Interface mutations in a minibinder against a bacterial MarR family regulator

The target was a bacterial DNA-binding transcriptional regulator of the MarR family.

Target sequence: MKTSNTPVATRRVIELGSYWPYQLTVLADRISRHTAGIVKQYGQLNLSQWRVMAAIAEQPGRTAAEVVTITPMDKGIVSRATKALLVAGLVRREASTGDGRVSHLFLTGPGETLYQALMPRVEAVSREIHAALSPDEQRRFGALLGRLVSTMSDPSGS

Starting binder sequence: GKLEAIFQEREDLLEKVRKWMAVQMAKNAFLPEKIEKAAREGNKKQLKYWRKRHKKFSKRFSRVNNGYLREYDDIERRIEEEKRREAQ

Here is the predicted structure of the unmutated complex.
Amino acid sequence: MKTSNTPVATRRVIELGSYWPYQLTVLADRISRHTAGIVKQYGQLNLSQWRVMAAIAEQPGRTAAEVVTITPMDKGIVSRATKALLVAGLVRREASTGDGRVSHLFLTGPGETLYQALMPRVEAVSREIHAALSPDEQRRFGALLGRLVSTMSDPSGS
Amino acid sequence: GKLEAIFQEREDLLEKVRKWMAVQMAKNAFLPEKIEKAAREGNKKQLKYWRKRHKKFSKRFSRVNNGYLREYDDIERRIEEEKRREAQ
């Protein structure tokens, strides 16, 4: 039997502690768990409901399809969260002119009140995380992150 | 007809939920404020008391809210069944 002379150094692995795509996943999970705690404690919402509400608050009149496009949630998750918000009276629909199958989503008065109560607390989560970075690092990180997200979110396929 | 009656059940449910939610939103503002005040003052007895109250509120809120969602789903199912029956 012939012996192998393969050096140990030829085995390649991803070093997870320094592999930024993995580290980004860890950071996103931690941010999500902190945010989920805030919106549950102060608004009795789950994270998906908060994300839908925030997407509508950012641009009133978004359709469910547009919400799916800008959030990290699939269509089924968005559909269930939107239903819960509609039933709770925090979101309302307006049918699109000429196509009753397309609805535009808006916060109700109570929905807006809840959003304004939650938003500063949610923002504080990101501020605490950013405090580990200098102001210059925060700006550069934000710019780089935005560029990478745009690359992944725009039609990169057919 | 029968379909219109089911539509009315849906509207009645949504009105009931809206009224219930208005009460819940006042509690959502009130209870966390008490917790934050107790924490700022270092009052451990009050902090424990208000945290317990908030936990009970959250548990009841979740139970009642899930019940309303189940009622809504039942009504939507019955609407679809009646639509199919009327379409035959």
């Amino acid at each position: 039997m012939k012996t192998s002379n393969t050096p140990v150094a030829t085995r390649r692995v991803i070093e997870l502690g320094s592999y930024w795509p993995y580290q980004l996943t860890v950071l996103a999970d931690r941010i999500s768990r902190h945010t989920a705690g805030i919106v549950k404690q102060y608004g009795q919402l789950n994270l998906s409901q908060w994300r839908v509400m925030a997407a509508i608050a950012e641009q009133p009149g978004r359709t469910a399809a547009e919400v799916v496009t800008i959030t990290p949630m699939d269509k089924g998750i968005v559909s269930r969260a939107t239903k819960a918000l509609l039933v709770a009276g925090l979101v309302r629909r307006e049918a699109s002119t000429g196509d009753g199958r397309v609805s535009h989503l808006f916060l109700t008065g109570p929905g807006e009140t809840l959003y304004q109560a939650l938003m500063p607390r949610v923002e504080a989560v990101s501020r605490e995380i950013h405090a580990a970075l200098s102001p210059d690092e925060q700006r550069r990180f934000g710019a780089l992150l935005g560029r990478l997200v745009s690359t992944m979110s725009d039609p990169s396929g057919s | 007809g029968k379909l219109e009656a089911i539509f009315q059940e849906r509207e009645d449910l949504l009105e009931k939920v809206r009224k219930w939610m208005a009460v819940q939103m006042a509690k959502n503002a009130f209870l966390p404020e008490k917790i934050e005040k107790a924490a700022r003052e270092g009052n451990k007895k009050q902090l424990k008391y208000w945290r317990k109250r908030h936990k009970k509120f959250s548990k009841r809120f979740s139970r009642v809210n899930n019940g309303y969602l189940r009622e809504y789903d039942d009504i939507e199912r019955r609407i679809e069944e009646e639509k199919r029956r009327e379409a035959q």

All structures and outcomes below reflect a computer model's assessment of the interface, and none was measured in the laboratory.

Step 1. The Leu14→Met, Asp73→Arg variant was predicted to bind far less avidly than the starting design. Leu14, in binder helix 1, had packed against target Val87, and Asp73, in helix 2, had formed a salt bridge with target Lys83. In the variant the binder shifted: Met14 lay against target Gly109 and Pro110, Arg73 hydrogen-bonded to the backbone of target Ala88, and binder Leu69 lost touch with target Ala84. Reversing the charge opposite a lysine may have driven the shift, although the two effects could not be separated. The starting design remained the working design.

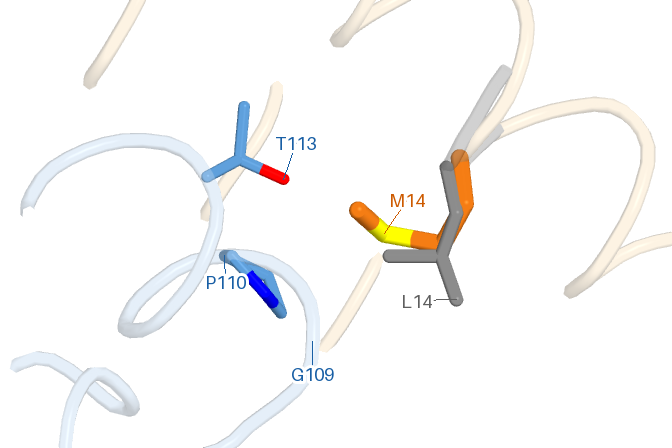
Overlay of Leu14→Met near target Gly109, Pro110 and Thr113, with the old side chain gray, the new one orange and target residues blue. Only one of the repeated predictions is pictured each time, with dashes for its possible hydrogen bonds; some don't hold up in repeat predictions, and the text doesn't count them.

Step 2. Relative to the working design, Pro32→Val was predicted to bind better. Pro32, in helix 1, had packed against target Tyr42, whereas valine reached both Tyr42 and Gln41. New hydrogen bonds also joined binder Asn28 to the backbone of target Gln41, and binder Ser62 to target Lys40. Proline lacks the amide hydrogen that a regular helix uses, so its removal may have let helix 1 settle more closely against the target. Val32 was carried forward.

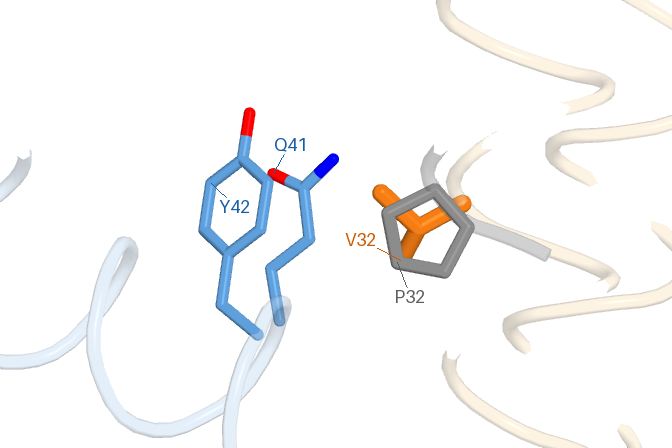
Pro32→Val beside target Gln41 and Tyr42.

Step 3. With Leu14→Asn and Asn28→Trp, both in helix 1, the binder was expected to bind much less tightly than the working design. The model could not place it reliably, so no new contacts could be assigned. Asn28 had hydrogen-bonded to target Gln44 and to the backbone of target Gln41 and Tyr42, a role for which a bulky indole is poorly suited. Asparagine at position 14 replaced the hydrophobic partner of target Val87 with a polar one. Either change could have been responsible, and neither was kept.

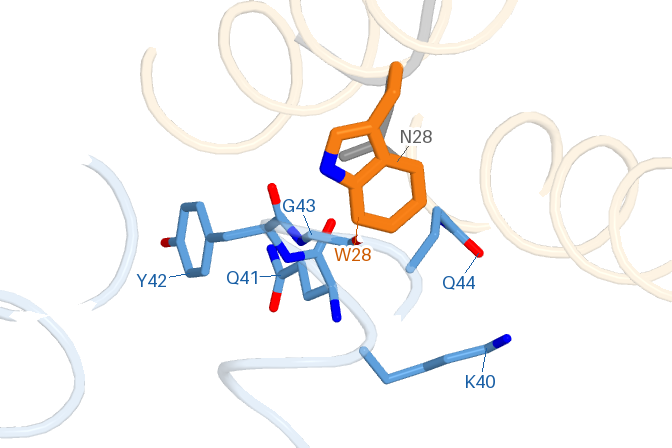
Overlay of Asn28→Trp beside target residues Lys40 through Gln44.

Step 4. When Leu14→Phe and Tyr72→Glu were included, the binder was predicted to fall far short of the working design. Leu14 and Tyr72, the latter in helix 2, had both packed on target Val87, with Tyr72 also resting against target Lys83. The variant docked differently, placing Phe14 on target Gln41 and Tyr42 and pairing Glu72 with target Arg121. Altering the packing around Val87 from both helices probably undermined the original arrangement. Both mutations were discarded.

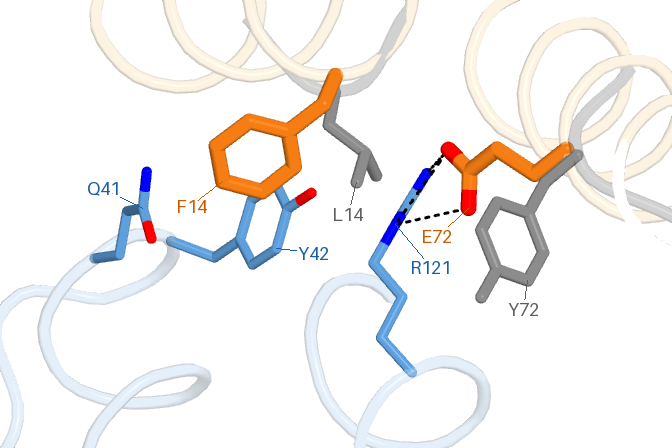
Overlay of Tyr72→Glu and Leu14→Phe with target Gln41, Tyr42 and Arg121.

Step 5. The Glu36→Ser, Leu69→Phe variant was predicted to bind far less avidly than the working design, and the model found no dependable placement for it. Glu36, in helix 1, had made a hydrogen bond to target Tyr42 and a salt bridge with target Arg121. Leu69, in helix 2, had packed against target Ala84 and Val87. Serine is short and uncharged, and phenylalanine is bulkier than leucine, but the loss could not be attributed to either change alone. The pair was dropped.

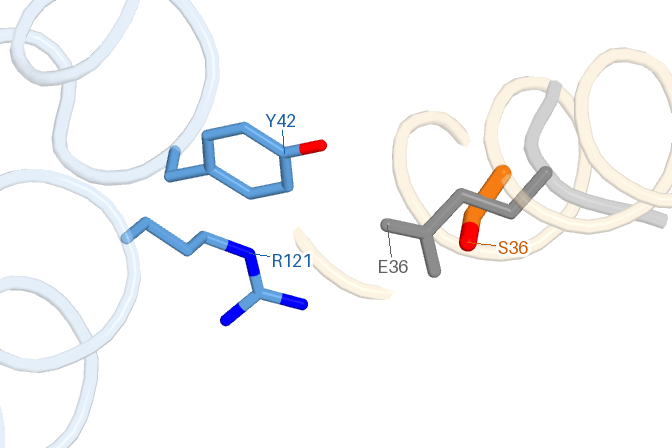
Overlay of Glu36→Ser near target Tyr42 and Arg121.

Step 6. Relative to the working design, Ile35→Arg left predicted binding about the same. Both side chains at this helix 1 position only grazed target Gln41, and the loss of packing between binder Val32 and Gln41 had no evident cost. Position 35 appeared to lie at the rim of the site, where a long, charged side chain can remain in solvent. Ile35 was retained.

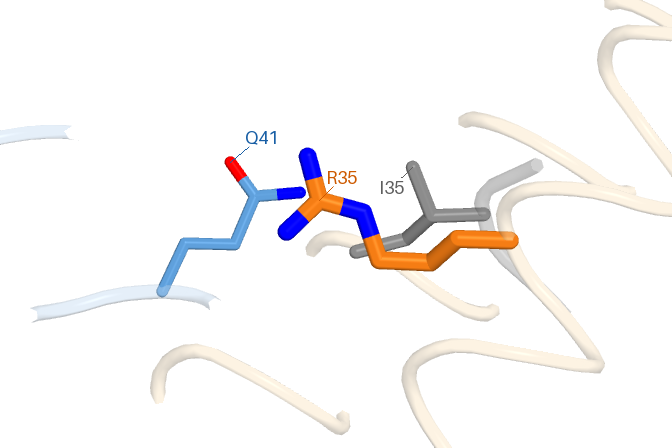
Ile35→Arg near target Gln41.

Step 7. With Glu36→Asp and Phe61→Trp, the binder was expected to bind much less tightly than the working design. Asp36 kept the salt bridge with target Arg121 but not the hydrogen bond to Tyr42. In helix 2, Phe61 had packed on the target loop residue Gln44, and the larger Trp61 extended to Gly43 as well. The binder shifted, bringing its Met25 against target Pro110 and Leu114. Binder Leu14 left target Val87, and Asn28 lost its hydrogen bonds to target Gln44 and the Gln41 backbone. The bulky indole or the shorter acid may have pulled the binder out of register, and neither was kept.

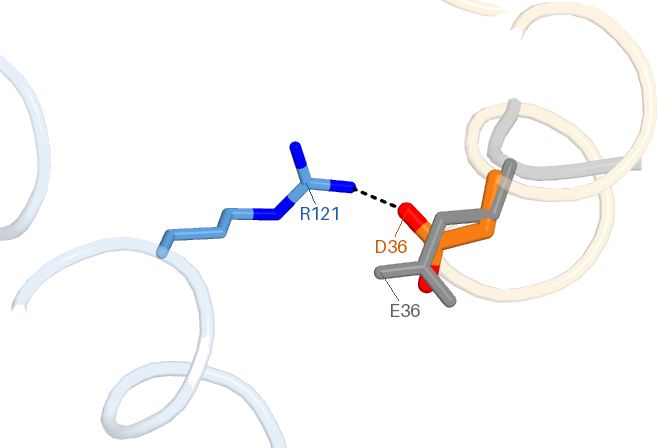
Overlay of Glu36→Asp near target Arg121.

Step 8. Carrying Ile35→Lys and Glu36→Tyr, the binder was predicted to track the working design closely. Lys35 only brushed target Gln41, as isoleucine had, and binder Val32 again lost its packing on that residue. Tyr36 found no lasting partner, giving up the bonds to target Tyr42 and Arg121. These bonds therefore seemed dispensable, and their loss alone was unlikely to explain steps 5 and 7. The working design was unchanged.

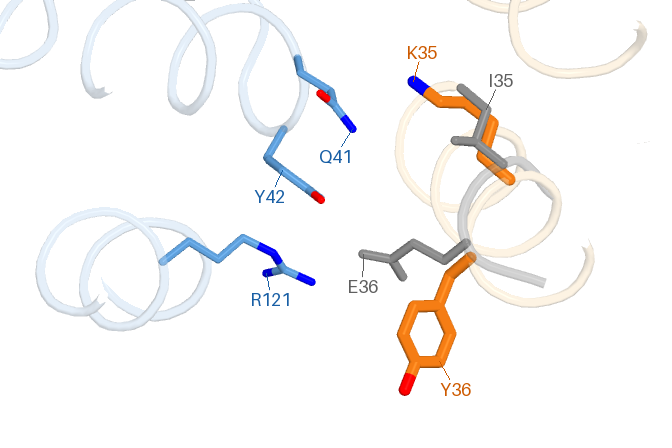
Glu36→Tyr and Ile35→Lys near target Gln41, Tyr42 and Arg121.

Step 9. The Ser62→Asp, Asn65→Phe variant was predicted to bind more avidly than the working design. Both positions lay in helix 2. Asp62 turned the serine's hydrogen bond with target Lys40 into a salt bridge. Asn65 had made no persistent contact, whereas Phe65 covered target Ala84, Val87 and Ala88, small nonpolar residues that offer a suitable surface for an aromatic ring. Charge pairing, hydrophobic burial or both could have produced the gain. Both mutations joined Val32 in the working design.

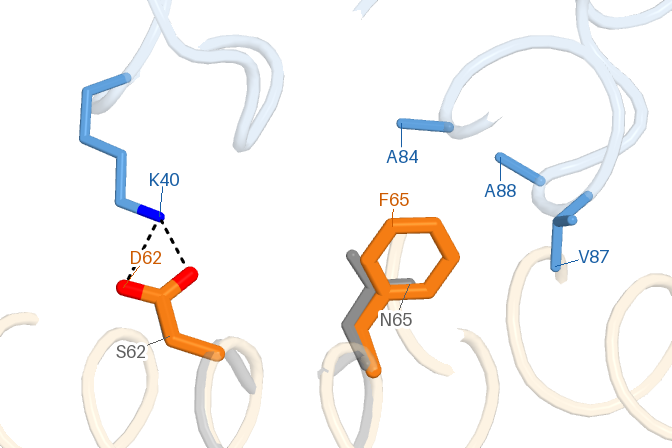
Asn65→Phe and Ser62→Asp with target Lys40, Ala84, Val87 and Ala88.

Step 10. Relative to this working design, Gln24→Met with Val32→Asn was computed to bind about the same. Position 24, in helix 1, did not steadily engage the target with either side chain. Asn32 kept the packing on target Tyr42 and replaced valine's packing on Gln41 with hydrogen bonds to its side chain and backbone. Polar and nonpolar contacts thus appeared interchangeable here. Neither mutation was adopted.

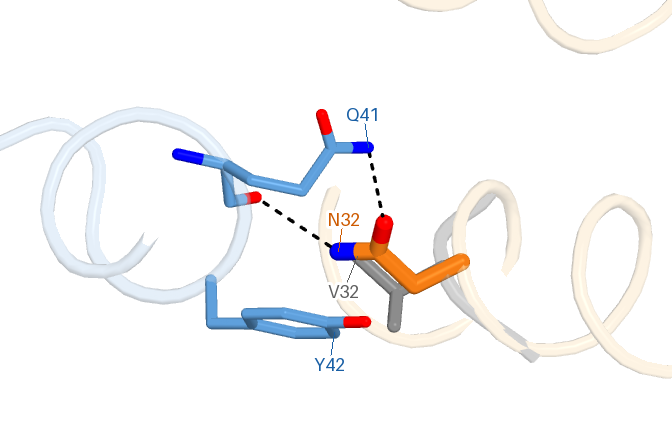
Val32→Asn beside target Gln41 and Tyr42.

Step 11. With Glu36→Tyr and Phe65→Leu, the binder was expected to bind about as tightly as the working design. Tyr36 again gave up the bonds to target Tyr42 and Arg121. Leu65 did not sustain the ring's packing on target Ala84, Val87 and Ala88, although binder Leu69 gained contact with target Lys83. The contacts did not readily explain why so much could be lost without penalty, and the result argued against crediting step 9 solely to the phenyl ring. Glu36 and Phe65 were retained.

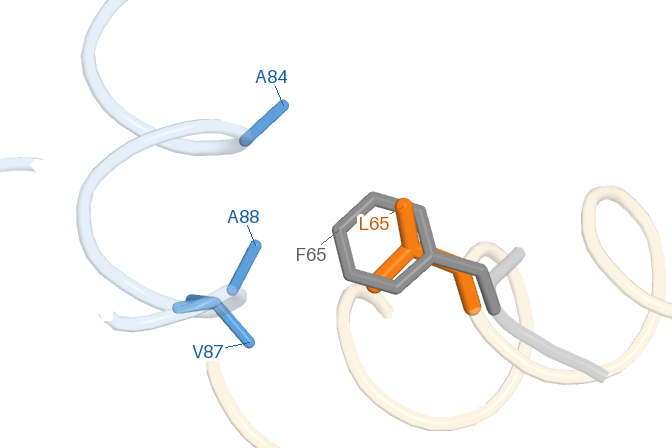
Phe65→Leu near target Ala84, Val87 and Ala88.

Step 12. With Asp62→Gly in place, the binder was predicted to stay level with the working design. Glycine, which has no side chain, abolished the salt bridge with target Lys40 and made no steady contact instead. The bridge evidently added little while Phe65 was present, perhaps because exposed charges are well solvated anyway. This pointed toward position 65 as the source of the gain in step 9, though step 11 left that uncertain. Asp62 was retained.

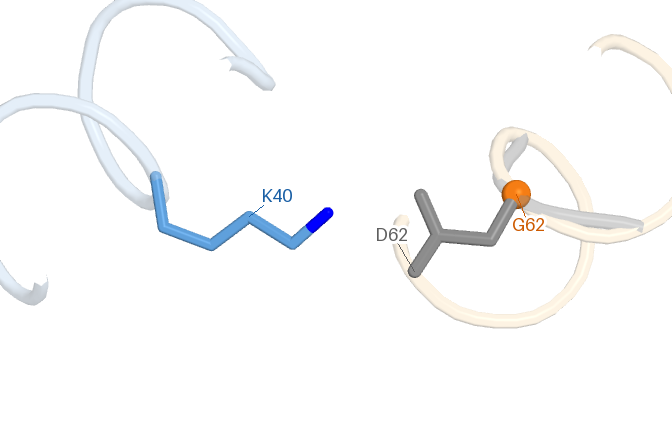
Asp62→Gly near target Lys40.

Step 13. The Val17→Thr variant was predicted to bind about as well as the working design. Threonine, similar in shape to valine, preserved the packing of this helix 1 position on target Val87 and added a hydrogen bond to its backbone. The new bond may only have repaid the cost of removing water from the hydroxyl group. Val17 was retained.

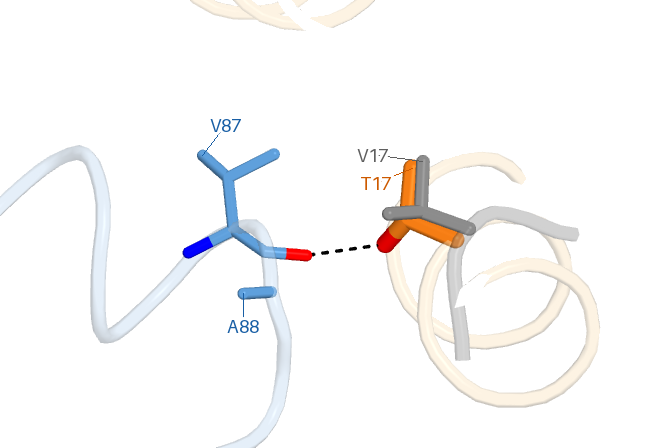
Val17→Thr beside target Val87 and Ala88.

Step 14. Relative to the working design, Val32→Ala with Tyr72→Trp made little difference to predicted binding. Ala32 still packed on target Tyr42 but no longer reached Gln41, suggesting that the benefit in step 2 owed more to removing proline than to valine itself. Trp72 rested on target Lys83 and Val87, as tyrosine had. Elsewhere, binder Glu36 gained packing on target Tyr42, and binder His54 a hydrogen bond to target Gln44. These gains may have been offset as binder Leu69 left target Ala84 and binder Arg10 approached the like-charged target Arg93. The pair was not adopted.

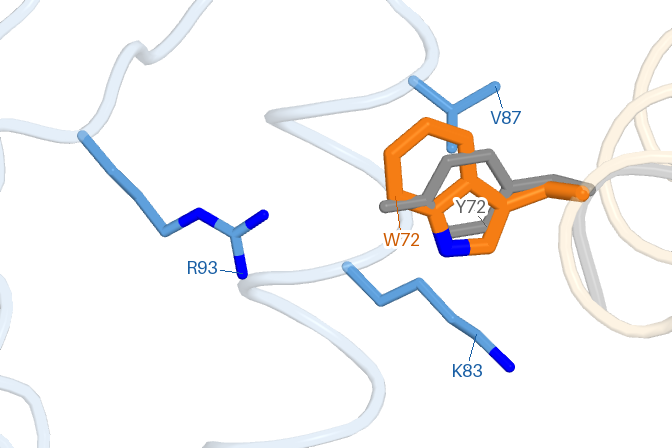
Tyr72→Trp with target Lys83, Val87 and Arg93.

Step 15. With Phe61→Tyr and Leu69→Phe, the binder was expected to bind just as tightly as the working design. Tyr61 preserved the ring packing on target Gln44. Phe69 kept leucine's contact with target Ala84 but exchanged Val87 for Arg80 and Lys83. Phenylalanine was therefore tolerated at position 69 here, so its effect in step 5 may have depended on Ser36 or on the earlier background. Neither mutation was kept.

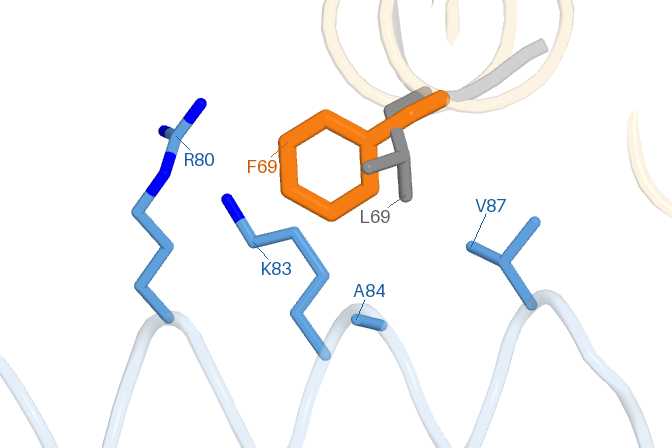
Leu69→Phe with target Arg80, Lys83, Ala84 and Val87.

Step 16. When His54→Tyr was included, the binder was predicted to match the working design closely. His54, in helix 2, had packed on target Gln41 and hydrogen-bonded to its backbone. Tyrosine did the same and added hydrogen bonds to target Gln44 and the Lys40 backbone. Binder Asn28, however, lost its bond to the target Tyr42 backbone and its packing on Gln44, so gains and losses may have cancelled. His54 was retained.

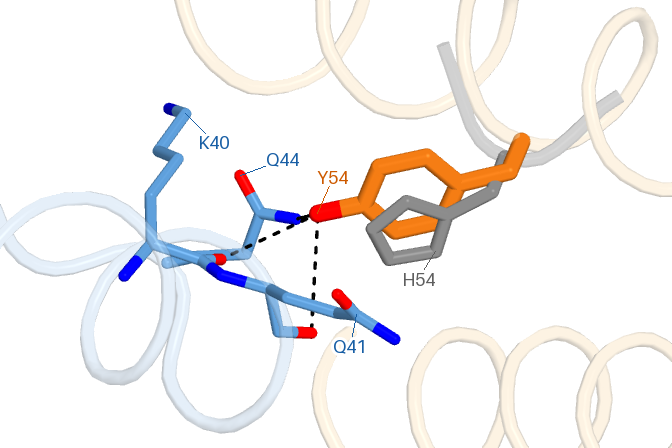
His54→Tyr with target Lys40, Gln41 and Gln44.

The best design overall was that of step 9, carrying Pro32→Val, Ser62→Asp and Asn65→Phe. It was predicted to bind far better than the starting design, with a confidently modelled interface.

Final binder sequence: GKLEAIFQEREDLLEKVRKWMAVQMAKNAFLVEKIEKAAREGNKKQLKYWRKRHKKFSKRFDRVFNGYLREYDDIERRIEEEKRREAQ

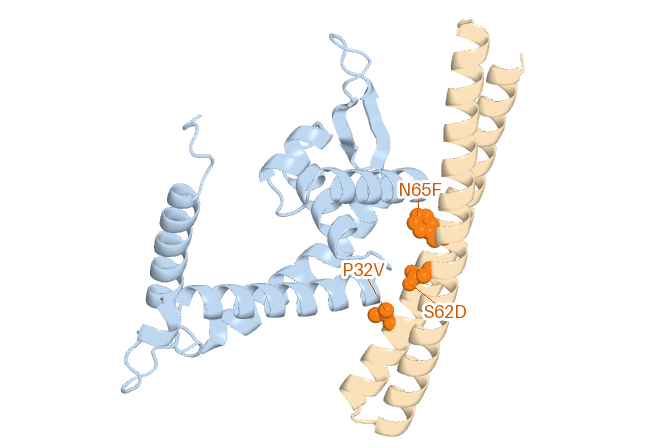
The final complex, with the target pale blue, the binder pale orange and side chains that differ from the start shown as orange spheres.

The predictions favored a binder that spanned two patches of the target. The first, around target Ala84, Val87 and Ala88, suited the hydrophobic binder side chains Leu14, Val17, Met21, Phe65, Leu69 and Tyr72, with Asp73 facing target Lys83. Similar residues were tolerated at positions 17, 65, 69 and 72. The second, target Lys40 through Gln44, suited hydrogen bonding from binder Asn28, His54 and Ser58, packing from Met25 and Phe57, and phenylalanine or tyrosine at position 61. Position 32 was best served by a small or medium residue other than proline. Positions 24 and 35 appeared permissive, and the salt bridges from Glu36 and Asp62 could each be lost without predicted cost.

The predictions disfavored every variant that replaced Leu14, along with those carrying Trp28, Trp61, Ser36, Asp36, Glu72 or Arg73. All of these came in pairs of mutations, so individual blame remained uncertain. Each such variant shifted or lost the binding pose, so preserving the fit across both patches appeared to matter more than adding hydrogen bonds.